The target was Control of competence regulator ComK, YlbF/YmcA, from Seinonella peptonophila.

Target sequence: MKSITLRITGDQERIAFQCLHLRKESLEVKLKEKSAAHQSMIRYEIKLINQLLIQLMGSEAQYDPMLL

Starting nanobody, numbered sequentially along its chain: EVQLLESGGGLVQAGDSLRLSCAASGRTDRIKSMGWFRQAPGKEREFVAAILLKYEVPYYADSVKGRFTISRDNAKNTVYLQMNSLKPEDTAIYYCAADEAYGLETIKRENAWDYWGQGTQVTVSS

Here is the predicted structure of the unmutated complex.
Amino acid sequence: MKSITLRITGDQERIAFQCLHLRKESLEVKLKEKSAAHQSMIRYEIKLINQLLIQLMGSEAQYDPMLL
Amino acid sequence: EVQLLESGGGLVQAGDSLRLSCAASGRTDRIKSMGWFRQAPGKEREFVAAILLKYEVPYYADSVKGRFTISRDNAKNTVYLQMNSLKPEDTAIYYCAADEAYGLETIKRENAWDYWGQGTQVTVSS
Repeated sequence: MKSITLRITGDQERIAFQCLHLRKESLEVKLKEKSAAHQSMIRYEIKLINQLLIQLMGSEAQYDPMLL
Repeated sequence: EVQLLESGGGLVQAGDSLRLSCAASGRTDRIKSMGWFRQAPGKEREFVAAILLKYEVPYYADSVKGRFTISRDNAKNTVYLQMNSLKPEDTAIYYCAADEAYGLETIKRENAWDYWGQGTQVTVSS
């Protein structure tokens, strides 16, 4: 596991969060399609995005551990 | 301590629009999320929409996507719910909610929210 520390502005943090959220929503749409032959890979990417969102929110995050 | 005041409810016809407002007061510096739930007679309170204030990221129930828009006032702890293309099934008491955390999937759960308004009635006639 690699640890990375970033020094970012509040606007940069907001934009990063928004980009991750949009990607997650796009993946959730693909997951609902009947031709989702790669549902396991889509679920894995969503899991990684949830982990990143939780790290951005830090102690202010509220989440169901089942999302990880 | 946080107080929430809803306004903008009323009686409209199917296809009409309404805009609900929710103003937060008190110790609002800790509020991270605000949202809307609704309760029709004889039904459980259900999630409608929410916004993560800092991140300006909205969430919507599937039943309202494309018709409702949640937004915030940049200068105030006020959120709005713009409700377009209203249907009779949208008839409910609409409750504003606020929370001191950023919920992920928990944002859609009633029990994840600490503060509640008293509600405003929205009635959509056919």

All structures and effects on binding described here were computed predictions, not laboratory measurements.

## Round 1

The binder was mutated from V to H at position 57 and P to D at position 58, both in CDR2. V57 had rested against target F17, Q18 and H21, while P58 only grazed the surface. Relative to the starting design, predicted binding deteriorated. H57 hydrogen-bonded to target E25 but lost Q18, perhaps a poor trade for valine's compact fit. The starting design remained the incumbent, to be replaced only by a better variant.

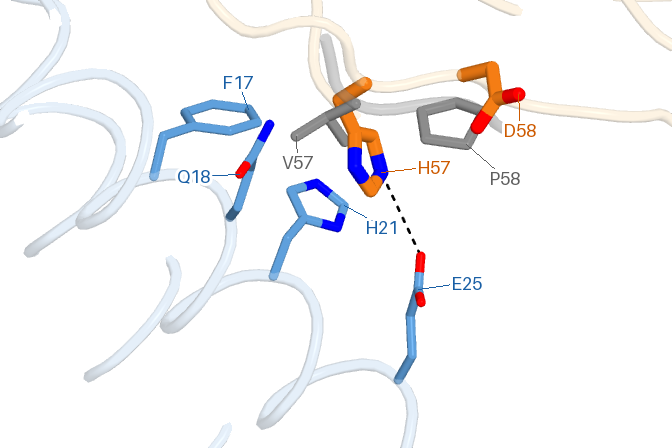
V to H at position 57 and P to D at position 58, with old side chains gray, new ones orange, and target F17, Q18, H21 and E25 blue. Throughout, dashed lines are the polar contacts of just the one model drawn; the text counts only contacts that most of the models share.

## Round 2

The mutations were Y to R at position 55 and L to Y at position 104, in CDR3. Y55 had touched target E13, F17 and M57; L104 had nestled among target L53, I54, M57, Y63 and L67. Here the pair sharply lowered predicted binding. No reliable complex emerged, possibly because both largely nonpolar sites were disturbed.

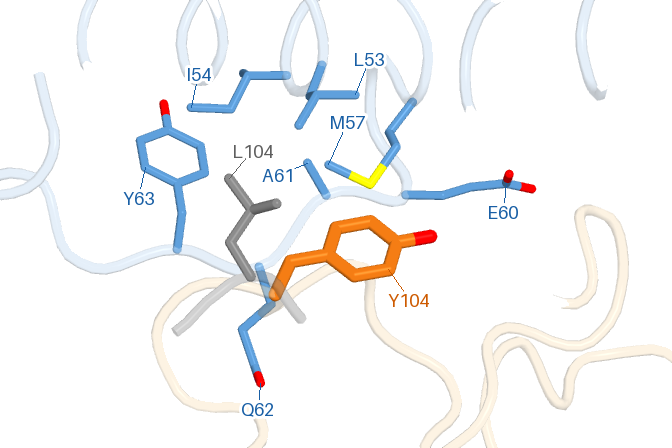
L to Y at position 104, overlaid on the earlier pose near target L53, I54, M57 and Y63.

## Round 3

This round combined Y to F at position 55, A to G at position 101 and L to I at position 104. A101 had leaned on target Q62. In the prediction, the mutant looked like a long step backward. Its placement was uncertain, leaving the cost of these modest changes unexplained.

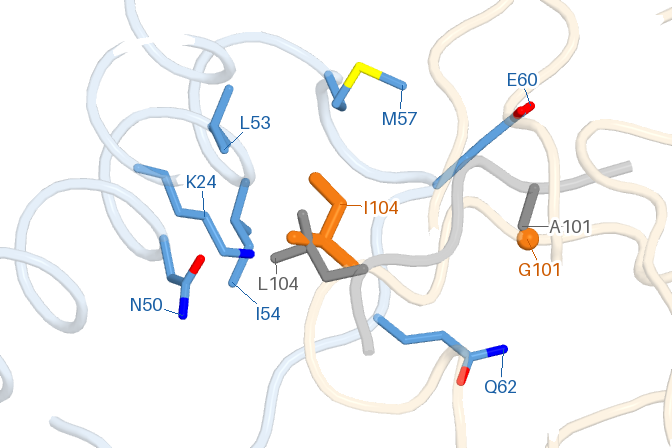
L to I at position 104 and A to G at position 101, near target I54, M57 and Q62.

## Round 4

Y to F at position 55 returned with E to R at position 105. E105 had formed a salt bridge with target K24, close to the like-charged E28. The direction of predicted binding was steeply downward. F55 lost the hydrogen bond to target E13, and R105 lost the bridge. Binder L104 and T106 also lost bonds to the backbone of target Q62, suggesting that CDR3 had shifted.

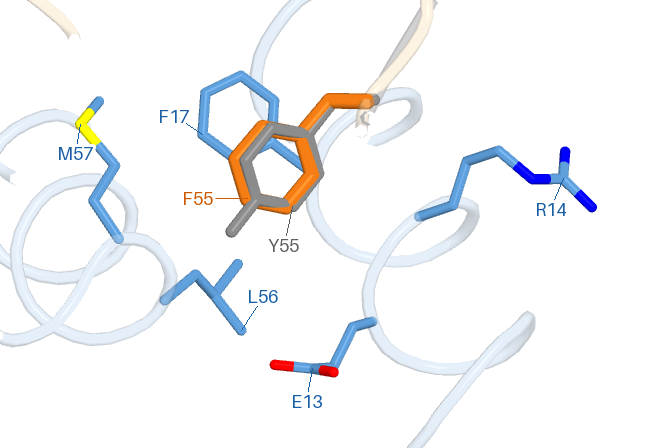
Y to F at position 55, near target E13, F17 and M57.

## Round 5

Y to F at position 55 was joined by L to Y at position 52 and D to N at position 99. L52 had touched target F17, and D99 had skimmed target Q62. In this variant, the modelled hold was stronger, and it became the incumbent. Y52 and F55 both lay against target F17 and M57, plausibly extending the nonpolar cover. F55 was therefore tolerable, pointing to arginine as the likelier problem in round 4.

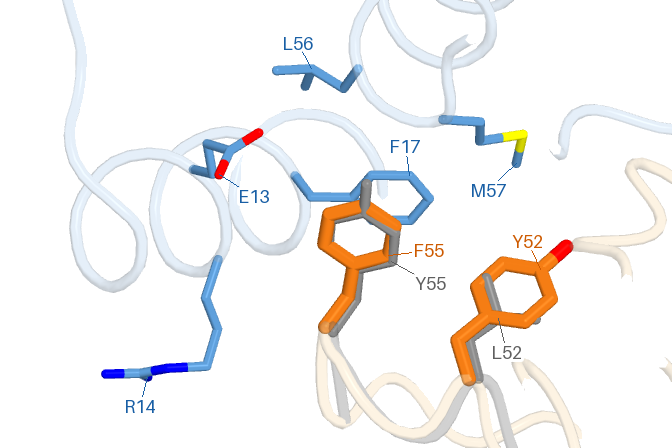
Y to F at position 55 and L to Y at position 52, near target F17 and M57.

## Round 6

Next came Y to H at position 102 and L to F at position 104. Y102 had covered target M57 and E60, near the patch occupied by L104. Relative to the incumbent, computed binding deteriorated greatly. H102 kept its backbone bonds but no longer packed against target E60, while F104 kept all of leucine's partners. The contacts hardly explained so large a loss.

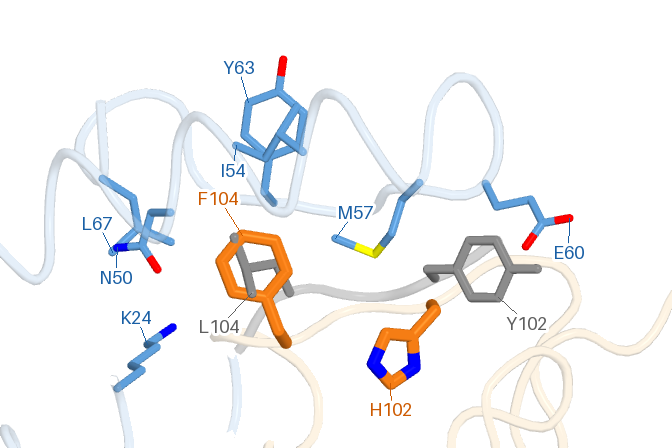
L to F at position 104 and Y to H at position 102, near target I54, M57, E60 and Y63.

## Round 7

The mutations P to L at position 58 and A to V at position 112 altered residues that merely brushed target H21 and Q62, respectively. Here they lowered predicted binding severely. No dependable pose was found; one or both original residues may have supported loop shape.

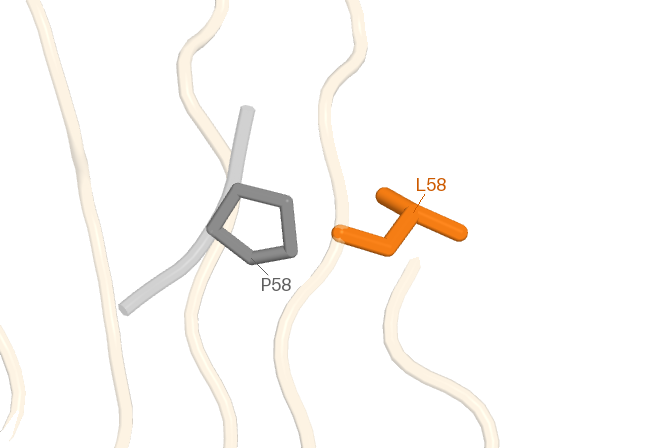
P to L at position 58, with no target residue near enough to draw.

## Round 8

This round tried P to T at position 58, A to F at position 101 and L to I at position 104. Of the three, only L104 had made substantial contact. The mutant looked like a step backward in the model. F101 spread over target E60, A61 and Q62, but I104 lost target I54, M57 and Y63. Added contact at the edge apparently could not offset poorer central packing.

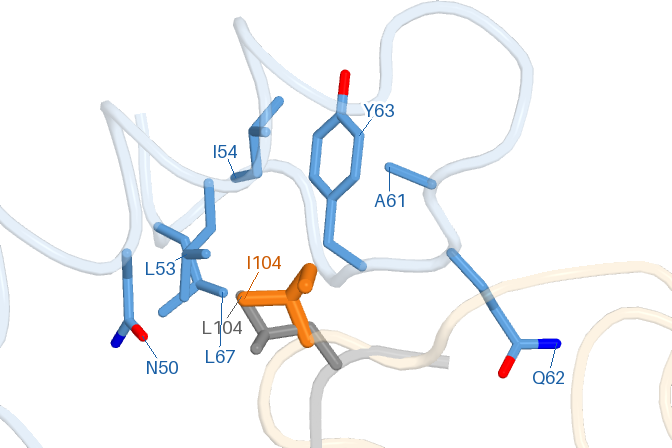
L to I at position 104, near target N50, L53, I54 and L67.

## Round 9

The mutations were Y to F at position 59 and E to Q at position 105. Y59 had hydrogen-bonded to target H21, and E105 still sat near target K24 and E28. The direction of predicted binding was upward, giving a new incumbent. F59 stayed against target H21, while Q105 bonded to the backbone of target D64 and L67. A neutral amide may have repaid the lost salt bridge by donating hydrogen bonds and avoiding repulsion.

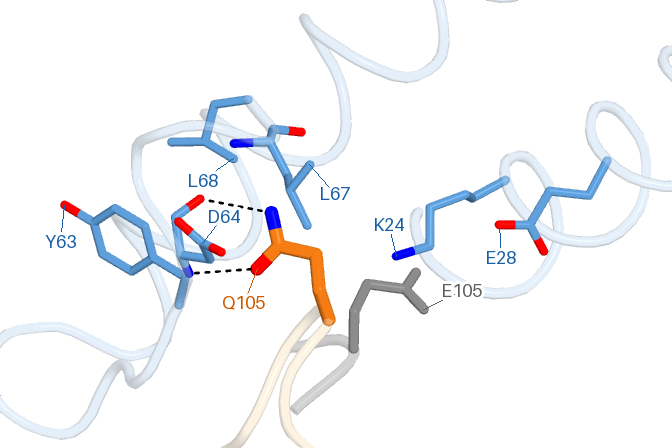
E to Q at position 105, near target K24, E28, D64 and L67.

## Round 10

Y to R at position 102 accompanied R to A at position 109. Y102 had lain over target M57 and E60, and R109 had paired with target D64. In this variant, the predicted hold was far weaker. No credible pose remained, plausibly because an aromatic contact and a salt bridge were removed together.

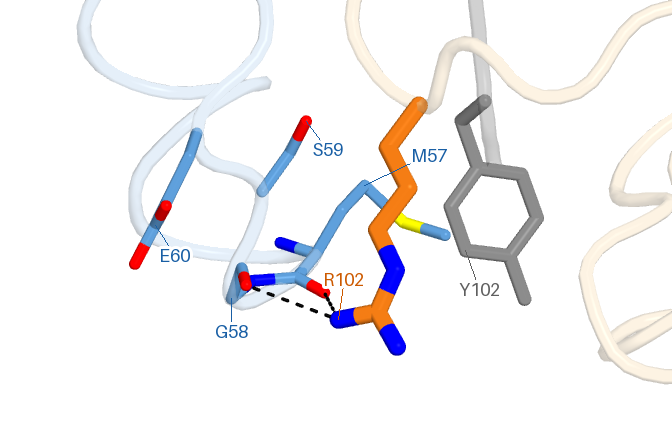
Y to R at position 102, near target M57 and E60.

## Round 11

CDR3 received A to G at position 101 and G to N at position 103. A101 had pressed on target Q62, which G103 scarcely reached. Computed binding improved, and this variant became the incumbent. Both new residues only skimmed the target; binder Q105 gained contact with target Y63, while T106 and A112 lost bonds to target Q62. The contacts gave no clear explanation, though moving the glycine may have eased the loop's conformation.

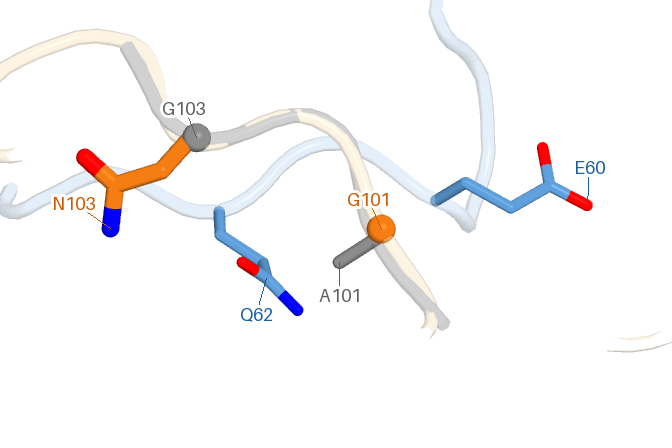
A to G at position 101 and G to N at position 103, near target E60 and Q62.

## Round 12

F to N at position 59 and Y to W at position 102 replaced the rings lying on target H21 and M57, respectively. Here the mutations greatly lowered expected binding. W102 added contacts, including target A61, but N59 nearly let go of target H21. That loss may have dominated, although tryptophan's bulk could also have contributed.

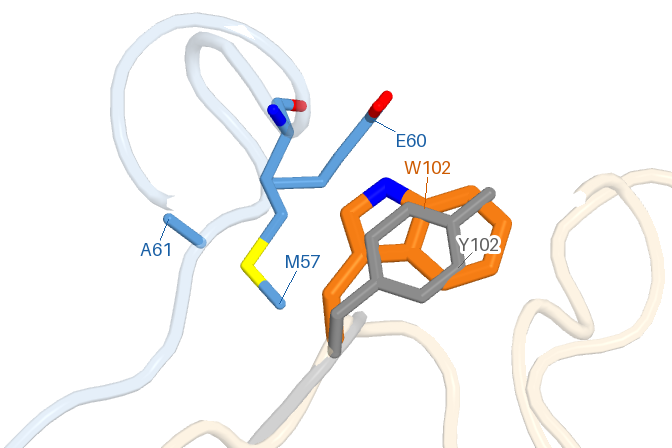
Y to W at position 102, near target M57, E60 and A61.

## Round 13

L to I at position 104 came with Q to D at position 105. L104 had touched target N50, I54 and Y63, and Q105 had bonded to the backbone of target D64. The modelled mutant looked like a step backward. Both positions stayed engaged, but D105 placed a negative charge beside target D64, a likely source of repulsion.

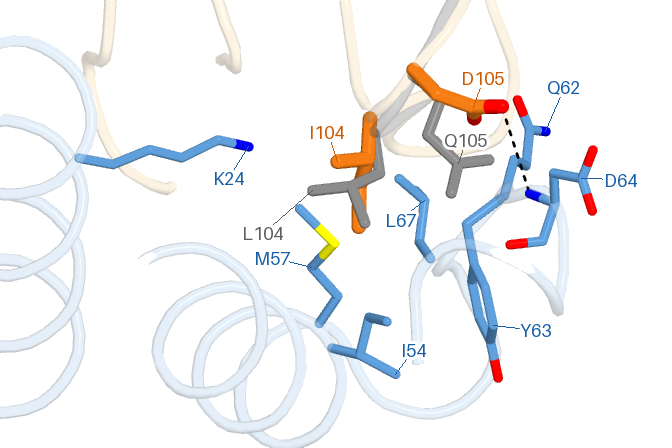
L to I at position 104 and Q to D at position 105, near target I54, Y63 and D64.

## Round 14

The mutations were N to F at position 99, L to R at position 104 and A to E at position 112. N99 had hydrogen-bonded to target Q62, A112 had grazed it, and L104 had occupied the nonpolar patch. Predicted binding moved sharply downward. R104 and E112 found no stable partners, and F99 lost the hydrogen bond. Charged arginine probably suited leucine's site poorly.

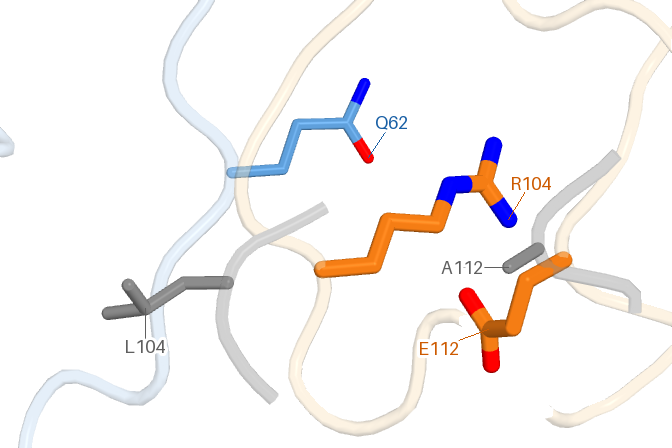
L to R at position 104 and A to E at position 112, with target Q62 and the old binder overlaid on the new pose.

## Round 15

This round tried E to K at position 100 and Q to K at position 105. E100 had made only glancing contact, whereas Q105 had engaged target Y63 and D64. In this variant, the computed hold was essentially unchanged, so the incumbent stayed. K105 bonded instead to the backbone of target L67, perhaps an even exchange.

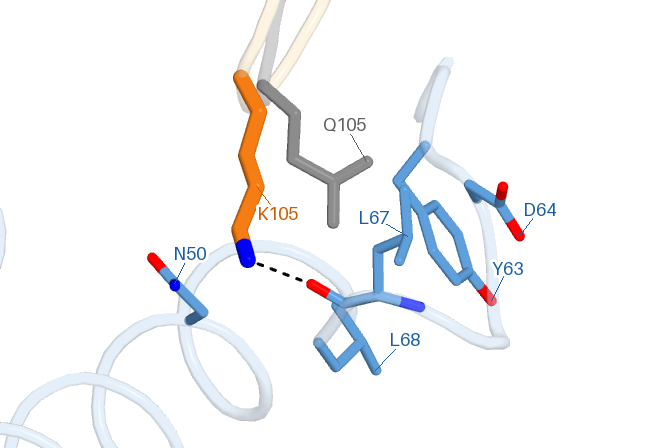
Q to K at position 105, near target Y63, D64 and L67.

## Round 16

E to D at position 56, F to M at position 59 and Y to D at position 102 altered residues resting on target R14, H21 and M57, respectively. Relative to the incumbent, predicted binding deteriorated markedly. The binder could not be placed reliably, possibly because two rings were lost and an acid was introduced near target E60.

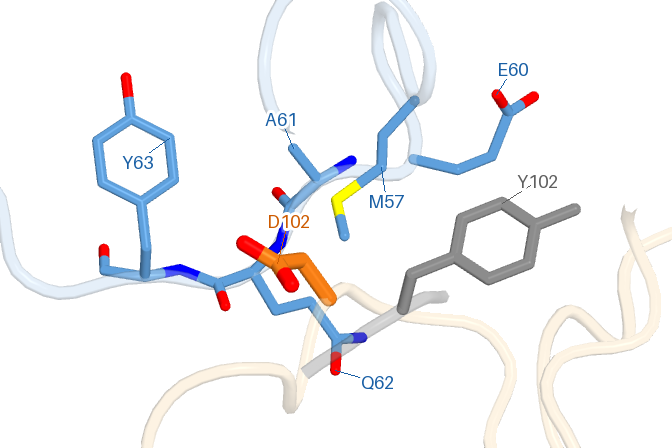
Y to D at position 102, overlaid on the earlier pose near target M57, E60 and Q62.

## Round 17

Y to V at position 52 was paired with L to N at position 104. Y52 had covered target F17 and M57, and L104 target N50, I54 and Y63. Here the pair lowered modelled binding drastically. No trustworthy complex emerged, probably reflecting reduced nonpolar surface in both loops.

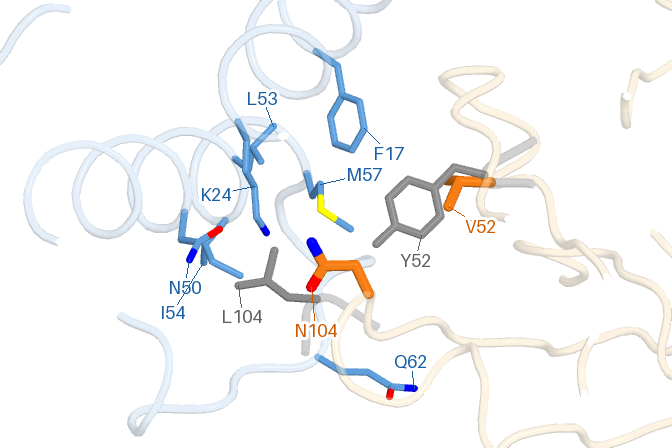
L to N at position 104 and Y to V at position 52, near target F17, I54 and M57.

## Round 18

The mutations were F to L at position 59, N to L at position 99 and E to D at position 100. F59 had touched target H21, while N99 had bonded to target Q62 with E100 nearby. The mutant looked like a large predicted setback. L59 kept its partner, and the backbone of D100 bonded to target Q62 as L99 ceased to. These small shifts left the size of the loss unexplained.

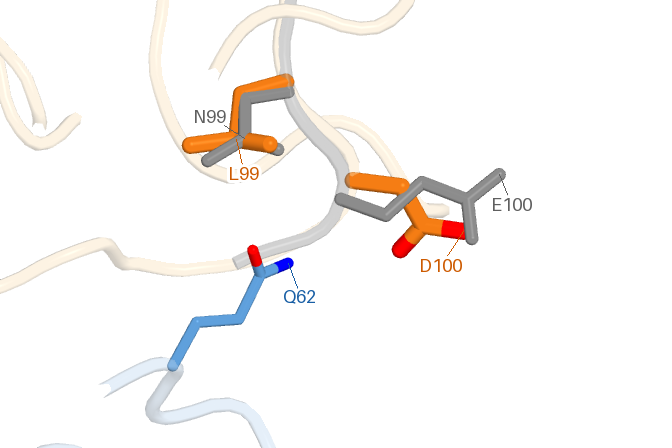
E to D at position 100 and N to L at position 99, near target Q62.

## Round 19

This round combined K to T at position 32, in CDR1, K to H at position 54 and N to Y at position 103. K32 had touched target E60, K54 had formed a salt bridge with target E13, and N103 had brushed target Q62. In this variant, the expected hold was much weaker. T32 nearly lost its partner, H54 offered hydrogen bonds in place of the bridge, and Y103 leaned on target Q62. Removing two positive charges beside target acids was a plausible cause.

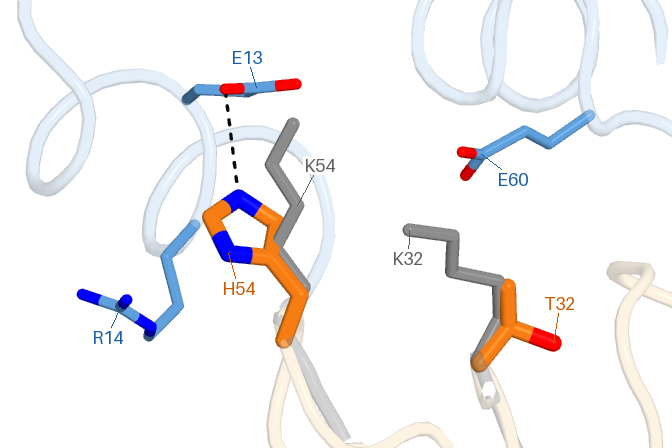
K to H at position 54 and K to T at position 32, near target E13, R14 and E60.

## The resulting design

The round 11 variant, which also carried the mutations of rounds 5 and 9, was best overall and was predicted to bind far better than the start.

Final sequence: EVQLLESGGGLVQAGDSLRLSCAASGRTDRIKSMGWFRQAPGKEREFVAAIYLKFEVPFYADSVKGRFTISRDNAKNTVYLQMNSLKPEDTAIYYCAANEGYNLQTIKRENAWDYWGQGTQVTVSS

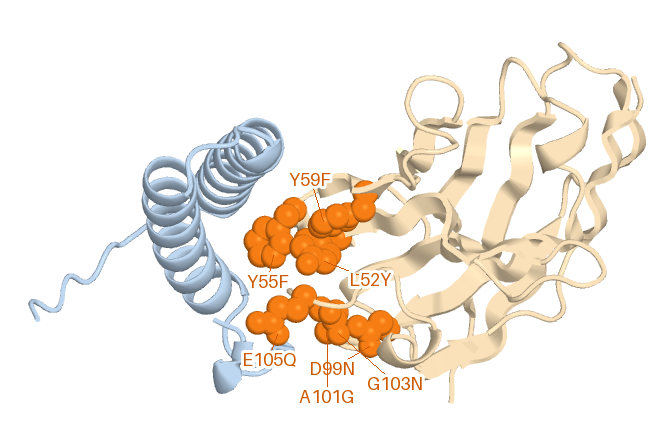
The final complex, with the target pale blue, the binder pale orange and side chains that differ from the start as orange spheres.

The predictions favored a largely nonpolar CDR2 face, with aromatic Y52 and F55 over target F17 and M57, and compact V57 and aromatic F59 against target H21. In CDR3, they favored Y102 on target M57 and E60 and L104 against target I54 and Y63, both secured by backbone bonds to the target loop around Q62. The best design also had neutral amides at positions 99 and 105, G101 with N103, and lysines at positions 32 and 54 facing target acids.

The predictions disfavored every variant that replaced binder Y102 or L104, even conservatively, along with those that removed P58, took the ring from position 59 or put aspartate at position 105. Because mutations always came in groups, these preferences for individual residues remained inferences.